# Editing a nanobody against a glycine betaine transport protein

A phenylalanine in a loop marks this site, which also offers a tyrosine on a strand and helices bearing threonines and isoleucines. The target is the substrate-binding domain-containing protein of an ABC-type glycine betaine transport system from Enterobacterales.

Target sequence: MRLTSRLLGLLSATLLFTASVHAAPLILATKSFTEQHILSALTVQYLQKKGFQVQPQTNIATVISRNAMINKQVDMTWEYTGTSLIIFNHIKERMTPEQSYETVKRLDAKHGLVWLKPADMNNTYAFAMQRKRAEDEHINTMTF

Starting nanobody: EVQLVESGGGLVQAGGSLRLSCVASGITISDHLMAWYRQPPGNERDWVATIEGDSITYADSVKGRFTVSRDNAKNTLYLQMNSLEPEDTATYYCWDARFNIWGQGTLVTVSS

Structure prediction before any mutation:
């Protein structure tokens, strides 16, 4: 059966190409506190179910995590919008959580970062990715 | 509800010391990124110090004079201020990164 043999050969070649494409894991920076470890575990589970390889890197301090994402050494992290607003973008004005998220999303885009907010999550905590990696992996939404 | 309440401000002579407290309720602050800021009269709010886990950083103007510590059992962040100068006169604020919340502030006045 020529078609069935060709299909098995294509699957083998596809595995070689897909293994090549997916050989590098998504690096997830994880801070040292309990909430971060929980979110990290959920994120790993979610993305693995979607077919990604994910490698959490634990005990990554906030400033180091930010710099590593900008420099493409880390692909993603969970971050407080207040941290990016106050610490990284120096915005001292009071804002609602929604205003903070939208402001941070706009400002951090200038540094090659994208922010994704799960539909049911409040606006004080969100998922940030290195833009190039998010585009390459076609990650543009989070559904928890 | 989540709150930060600062206390310990007051009038002190130059060269003196004060210890500020920031008591948190509605959140557990252990290992969280928190910071102290200050607002001198008629000026913008300036960064003083940040704590994340065991890592603490200070503004150059306070390095060696101010010390941040955290008591997890009391859910309280501290700022020990030594060798106070008139330029340290400000309202001091505690900030928590998780909820982007500020306390009401506590006034420190350093007289010459």
């Amino acid at each position: 059966m020529r078609l069935t043999s060709r299909l098995l050969g294509l699957l083998s070649a596809t595995l070689l190409f897909t293994a090549s494409v997916h050989a590098a894991p998504l690096i997830l920076a994880t801070k040292s506190f309990t909430e971060q470890h929980i979110l990290s575990a959920l994120t790993v589970q979610y993305l693995q179910k979607k077919g990604f390889q994910v490698q959490p890197q634990t005990n990554i301090a906030t400033v180091i995590s930010r710099n590593a994402m900008i420099n493409k050494q880390v692909d993603m992290t969970w971050e407080y919008t207040g941290t990016s607003l106050i610490i990284f973008n120096h915005i001292k004005e009071r804002m609602t959580p929604e205003q903070s998220y939208e402001t941070v999303k706009r400002l951090d885009a200038k540094h090659g970062l994208v922010w994704l907010k799960p539909a049911d999550m409040n606006n004080t905590y969100a998922f940030a990715m290195q833009r190039k990696r998010a585009e390459d992996e076609h990650i543009n939404t989070m559904t928890f | 509800e989540v709150q930060l309440v600062e206390s310990g401000g007051g009038l002190v002579q130059a060269g003196g010391s004060l210890r500020l407290s920031c008591v948190a309720s509605g959140i557990t602050i252990s290992d969280h990124l928190m910071a102290w800021y200050r607002q001198p009269p008629g000026n913008e709010r300036d960064w003083v110090a940040t704590i994340e886990g065991d890592s603490i950083t200070y503004a150059d103007s306070v390095k060696g004079r101010f010390t941040v510590s955290r008591d997890n059992a009391k859910n309280t962040l501290y700022l020990q201020m030594n060798s106070l100068e008139p330029e340290d006169t400000a309202t001091y604020y505690c900030w928590d990164a998780r909820f982007n919340i500020w306390g009401q502030g506590t006034l420190v006045t350093v007289s010459s």

Every structure and outcome here is a computed prediction, not a laboratory measurement. Numbering runs sequentially along each chain, with no antibody scheme.

At the start, the binder's D31 rests on target F33, L33 and E52 meet target T62, and R98 forms a salt bridge with target E35. The binder's W95 lies across target G82, T83, I86 and I87. Each variant is built on, and compared with, the best design so far, called the parent.

## H32Y/S55Y/I56L

Is H32Y/S55Y/I56L worth synthesizing for tighter binding? Yes, the prediction favors it, and it becomes the parent.

In CDR1, Y32 settles against target F33, which histidine only grazed. In CDR2, Y55 reaches target A61 and I64, where serine had no lasting contact. Position 56 stays clear. The larger rings plausibly bury more nonpolar surface, though neither is tested alone.

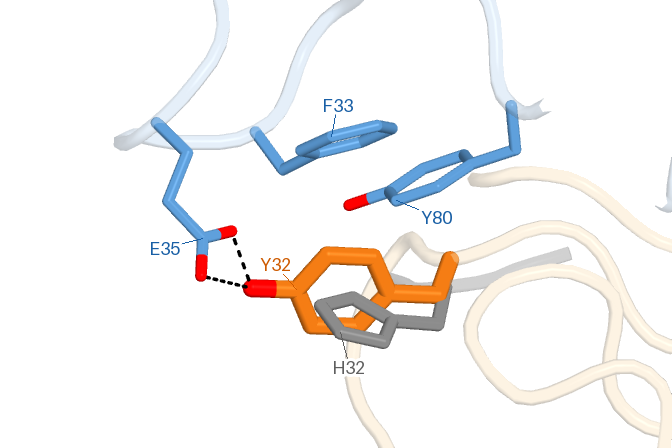
H32Y near target F33, E35 and Y80, with the old side chain gray, the new one orange and target residues blue. Dashes in these pictures mark polar contacts in a single prediction; the text goes by what most predictions agree on, which may be fewer bonds.

## D31F/L33G

Tighter or looser after D31F/L33G? Looser, as modelled, so the parent stays.

F31 lies against target F33, which aspartate only brushed in the parent, but glycine gives up leucine's contact with target T62. The added ring may not make up for the missing leucine.

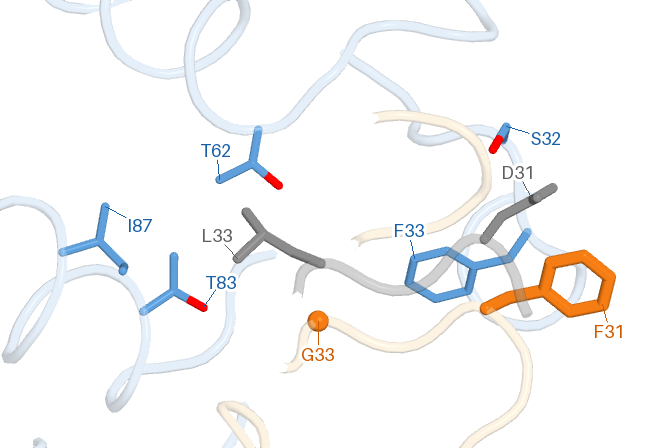
D31F/L33G with target S32, F33, T62, T83 and I87.

## L33G/Y55P

Would L33G/Y55P make a stronger or weaker binder? Much weaker, by prediction, and it is dropped.

No reliable binding pose emerges. The edits remove the leucine touching target T62 and the ring covering target A61 and I64, which probably strips support from that stretch.

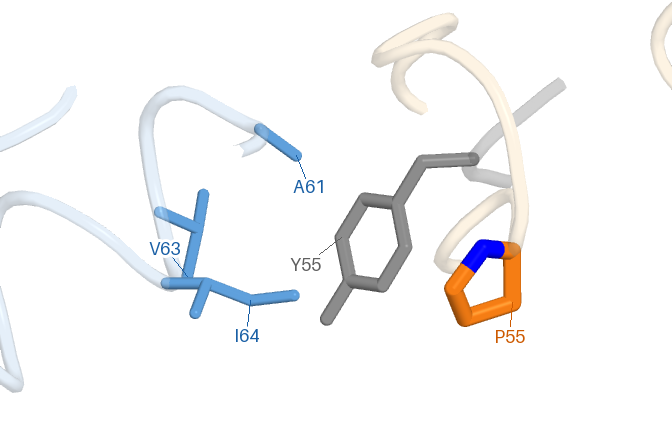
Y55P laid onto the parent's pose, near target A61, V63 and I64.

## Y55T/N100P

Is Y55T/N100P worth making? No, it is expected to bind far worse.

T55 keeps target A61 but loses I64. In CDR3, P100 retains asparagine's contact with target G82 and adds I86. Losing the ring may cost, as may proline's rigid backbone, but the contacts alone do not explain so large a drop.

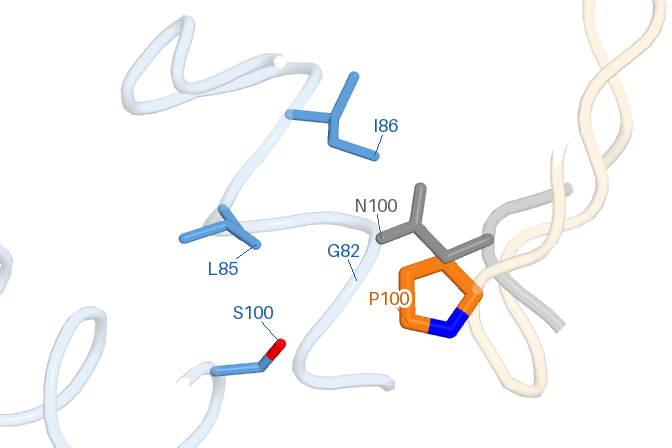
N100P with target G82, L85, I86 and S100.

## Y32D/E52L/N100F

Does Y32D/E52L/N100F tighten or loosen binding? The prediction is far looser, with no dependable pose.

The parent's Y32 leans on target F33, N100 touches target G82, and E52 hydrogen-bonds to target T62, including its backbone. Leucine's side chain cannot make those bonds, a likely cost among these changes.

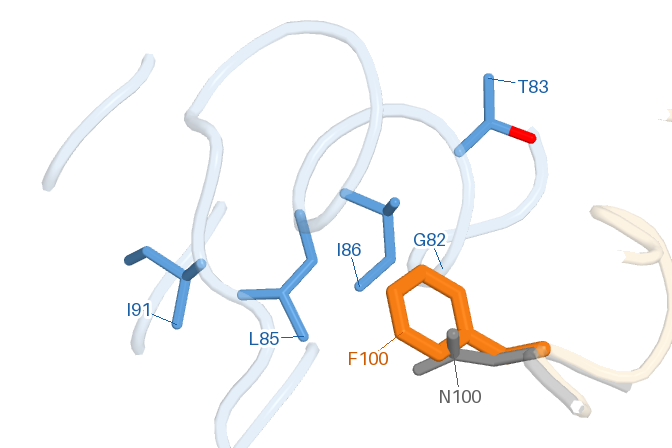
N100F laid onto the parent's pose, near target G82, T83, I86 and I91.

## I29L/T57E

Stronger or weaker with I29L/T57E? Stronger, in the model, and both edits carry forward.

Position 29 in CDR1 stays off the target, while E57 in CDR2 just brushes target V63, which threonine did not. The binder's Y32 also picks up target Y80. The edits may adjust the loops, but their own contacts explain little.

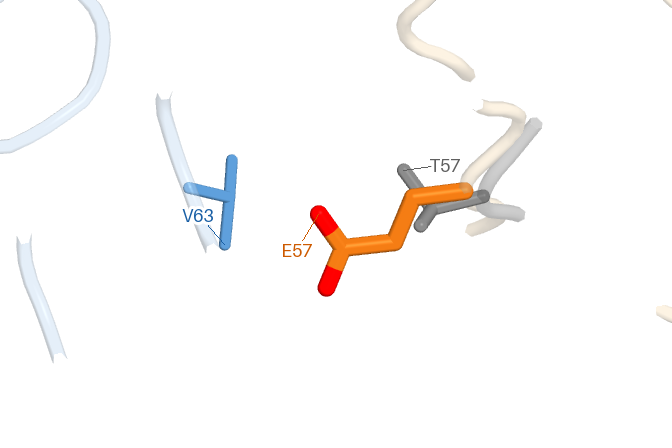
T57E beside target V63.

## L33F/A35L

Does L33F/A35L merit synthesis? No, predicted binding is much worse.

The binder's new F33 leaves target T62 for T83 and I87. L35 presses on target I87, which alanine scarcely reached. Meanwhile the binder's Y37 loses target I87, and its W95 loses target T83. The added bulk seems to displace existing packing.

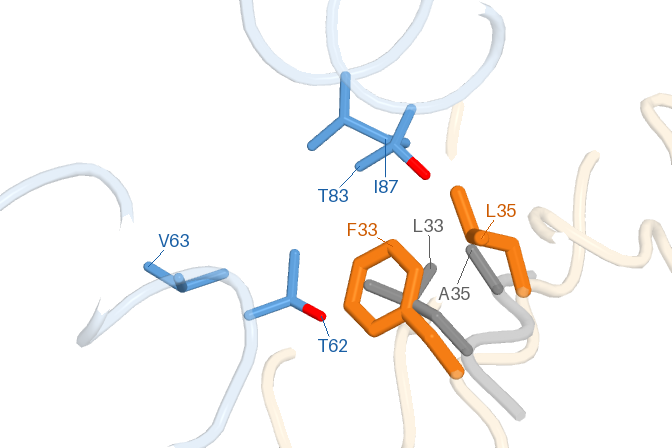
L33F/A35L with target T62, V63, T83 and I87.

## G53E/R98Y

Tighter or looser after G53E/R98Y? Looser, by prediction, and neither edit is kept.

E53 hydrogen-bonds to target S32, which glycine only skimmed. Y98 rests on target Y80 as arginine did, and the binder's N100 loses target I86. Giving up glycine's flexibility or arginine's charge near target E35 may outweigh the new bond.

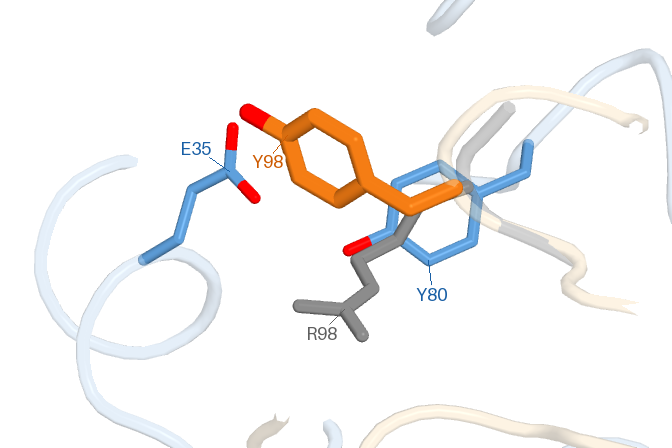
R98Y with target E35 and Y80.

## Y32L/E52Q

Would you call Y32L/E52Q stronger or weaker? Far weaker, as computed, with no trustworthy pose.

Leucine replaces the ring that meets target F33 and Y80. Glutamine keeps glutamate's size but swaps a charged hydrogen-bond acceptor for a neutral amide, which may suit target T62 less well. Either change could be responsible.

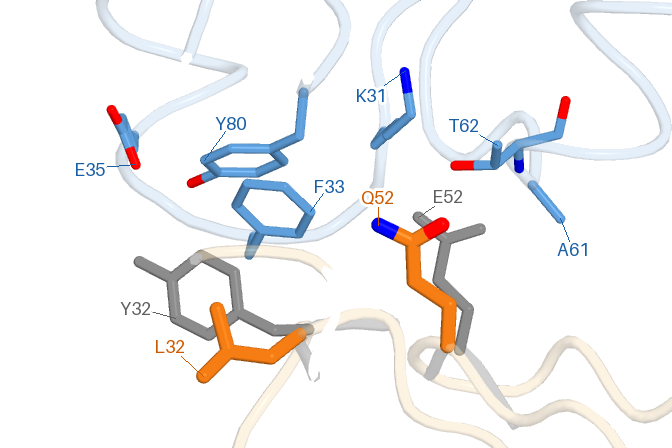
Y32L/E52Q laid onto the parent's pose, near target F33, A61, T62 and Y80.

## Y32I/E52Y/E57M

Is Y32I/E52Y/E57M worth synthesizing? No, it is predicted to bind far worse.

The model cannot place this variant reliably. It gives up the ring against target F33 and Y80 and the carboxylate bonded to target T62. Those losses probably matter more than changing E57, which only grazes target V63.

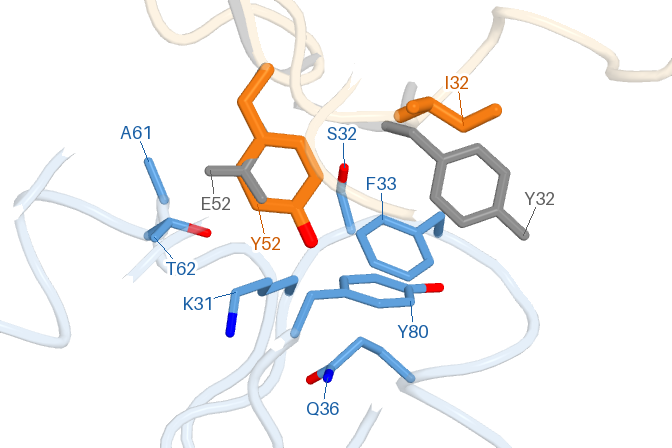
Y32I/E52Y laid onto the parent's pose, near target F33, A61, T62 and Y80.

## L33P/W95Q/A97E

What does L33P/W95Q/A97E do to binding? It loosens it greatly, in the prediction.

P33 trades target T62 for F33. Q95 keeps only a faint touch on target I87 from tryptophan's broad contact. E97 lies against that isoleucine, whereas alanine skimmed target Y80, G82 and T83. The binder's Y37 loses target I86 and I87. Polar side chains may suit this greasy helix face poorly.

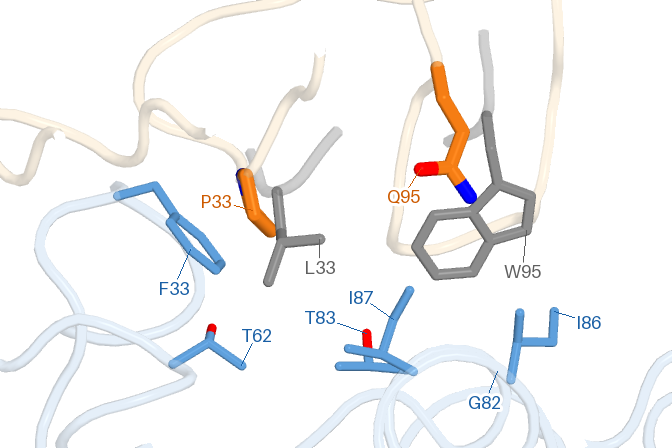
L33P/W95Q with target F33, T62, G82, T83, I86 and I87.

## L33G/E52L

Stronger or weaker with L33G/E52L? Predicted binding is much weaker, and no convincing pose appears.

Both original residues hold target T62, leucine by packing and glutamate also by hydrogen bonds. Replacing them together probably removes that anchor.

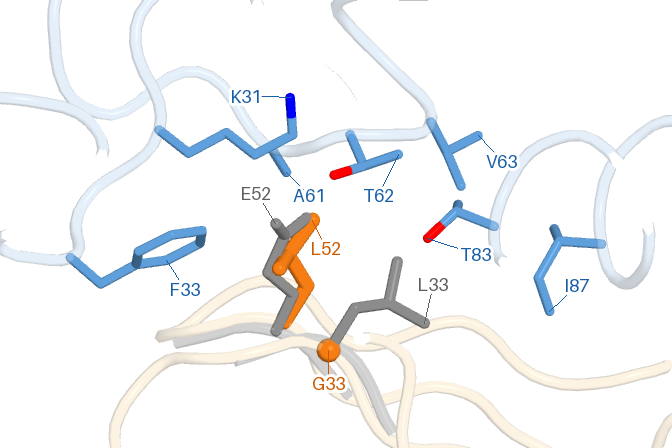
L33G/E52L laid onto the parent's pose, near target A61, T62, V63 and I87.

## L33Y/N100R

Is L33Y/N100R one to make? No, the model expects far worse binding and settles on no firm pose.

L33 sits against target T62, and N100 against target G82 and I86. Both replacements are larger and may not fit.

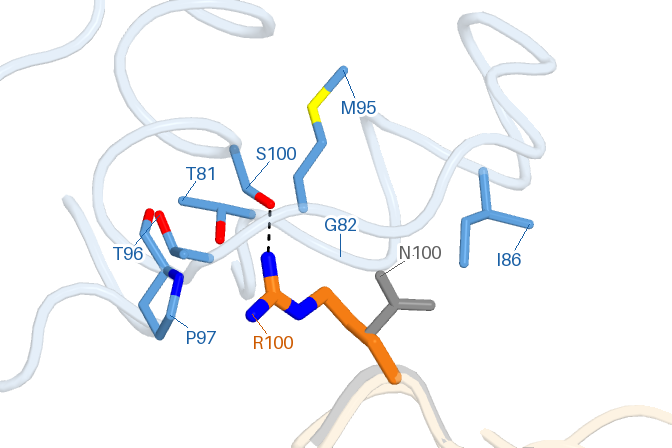
N100R with target T81, G82, I86 and M95.

## D54S/W95V

Tighter or looser after D54S/W95V? Tighter, as modelled, and this becomes the parent.

Position 54 stays off the target, and V95 gives up all of tryptophan's contacts with target G82, T83, I86 and I87. However, the binder's A97 now forms a backbone-to-backbone hydrogen bond with target T83 and nestles against I86. The binder's Y32 loses target Y80 but hydrogen-bonds to E35. The smaller valine may let CDR3 sit closer, though D54S could contribute.

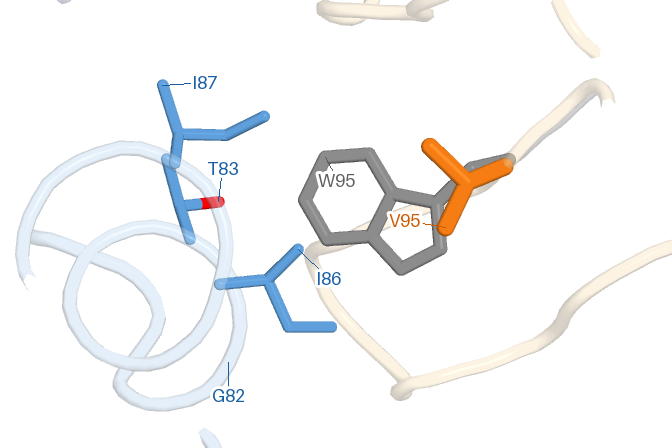
W95V with target G82, T83, I86 and I87.

## A35K/V95T

Would A35K/V95T be stronger or weaker? Far weaker, by prediction, so it is set aside.

K35 pushes against target I87, which alanine hardly touched. T95, like valine, makes no lasting contact, and the binder's Y55 loses target V63. A charge against isoleucine is a plausible cost. The loss with A35L also hints at limited room, though neither edit at 35 is tested alone.

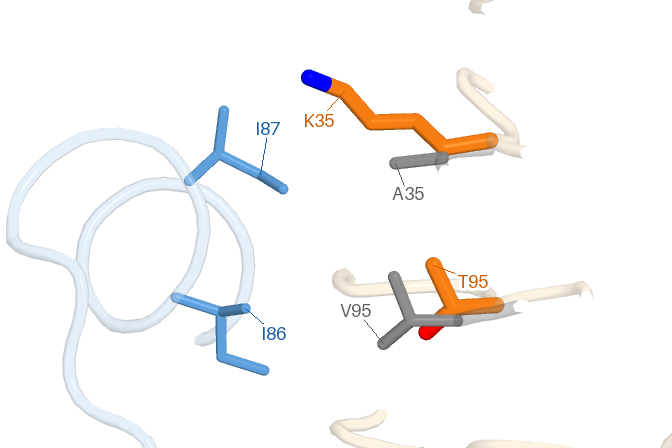
A35K/V95T with target I86 and I87.

## A97H/R98W

Is A97H/R98W worth synthesizing? No, it is predicted to bind worse.

H97 hydrogen-bonds to target T83 and keeps I87, but trades I86 for Y80. Where arginine rested on target Y80, W98 also reaches F33, Q36, L39, E79 and Y125. The pose shifts, however: the binder's L33 and Y37 lose target I87, and its Y55 loses target A61. The new contacts seem to come at the expense of better ones.

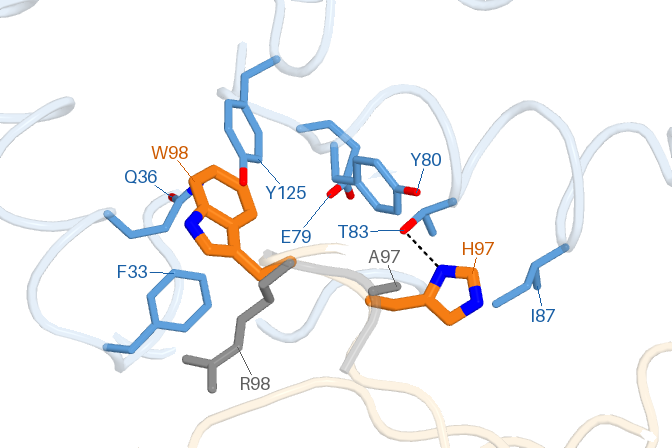
A97H/R98W near target F33, Y80, T83, I87 and Y125, with the parent laid onto the new pose.

## What this target wants

The best design carries I29L/H32Y/D54S/S55Y/I56L/T57E/W95V. It is predicted to bind far better than the start, with a confidently modelled interface.

Final sequence: EVQLVESGGGLVQAGGSLRLSCVASGITLSDYLMAWYRQPPGNERDWVATIEGSYLEYADSVKGRFTVSRDNAKNTLYLQMNSLEPEDTATYYCVDARFNIWGQGTLVTVSS

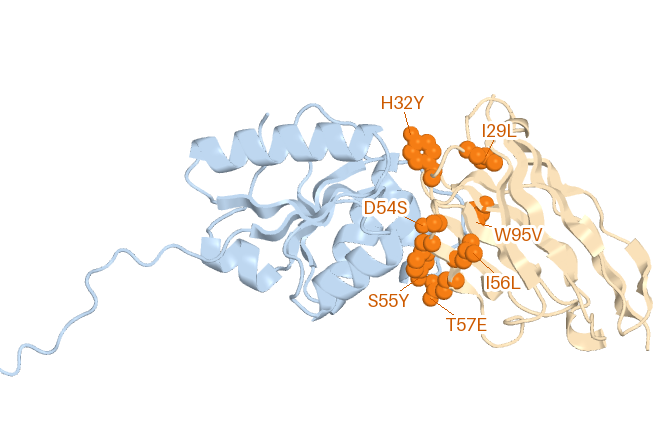
The final complex, target pale blue and binder pale orange, with side chains that differ from the start as orange spheres.

Every variant combines edits, so these preferences are inferences. Around target T62, the predictions favor a hydrogen-bonding glutamate at binder position 52 and a medium-sized nonpolar leucine at 33. They favor tyrosine at 32, packing on target F33 and bonding to E35, and at 55, covering target A61, V63 and I64.

Along the target helix bearing T83, I86 and I87, they favor small nonpolar residues: alanine at binder positions 35 and 97, and valine at 95. This appears to let the CDR3 backbone bond to target T83. The binder's Y37, N100 and W102 complete the packing on that helix, while its R98 and F99 meet target Y80.

The predictions argue against replacing the binder's L33 or E52, losing either added tyrosine, placing charge or extra bulk against target I87, and swapping the binder's R98 for an aromatic ring. Added contacts do not help when they appear to unseat the rest of the interface.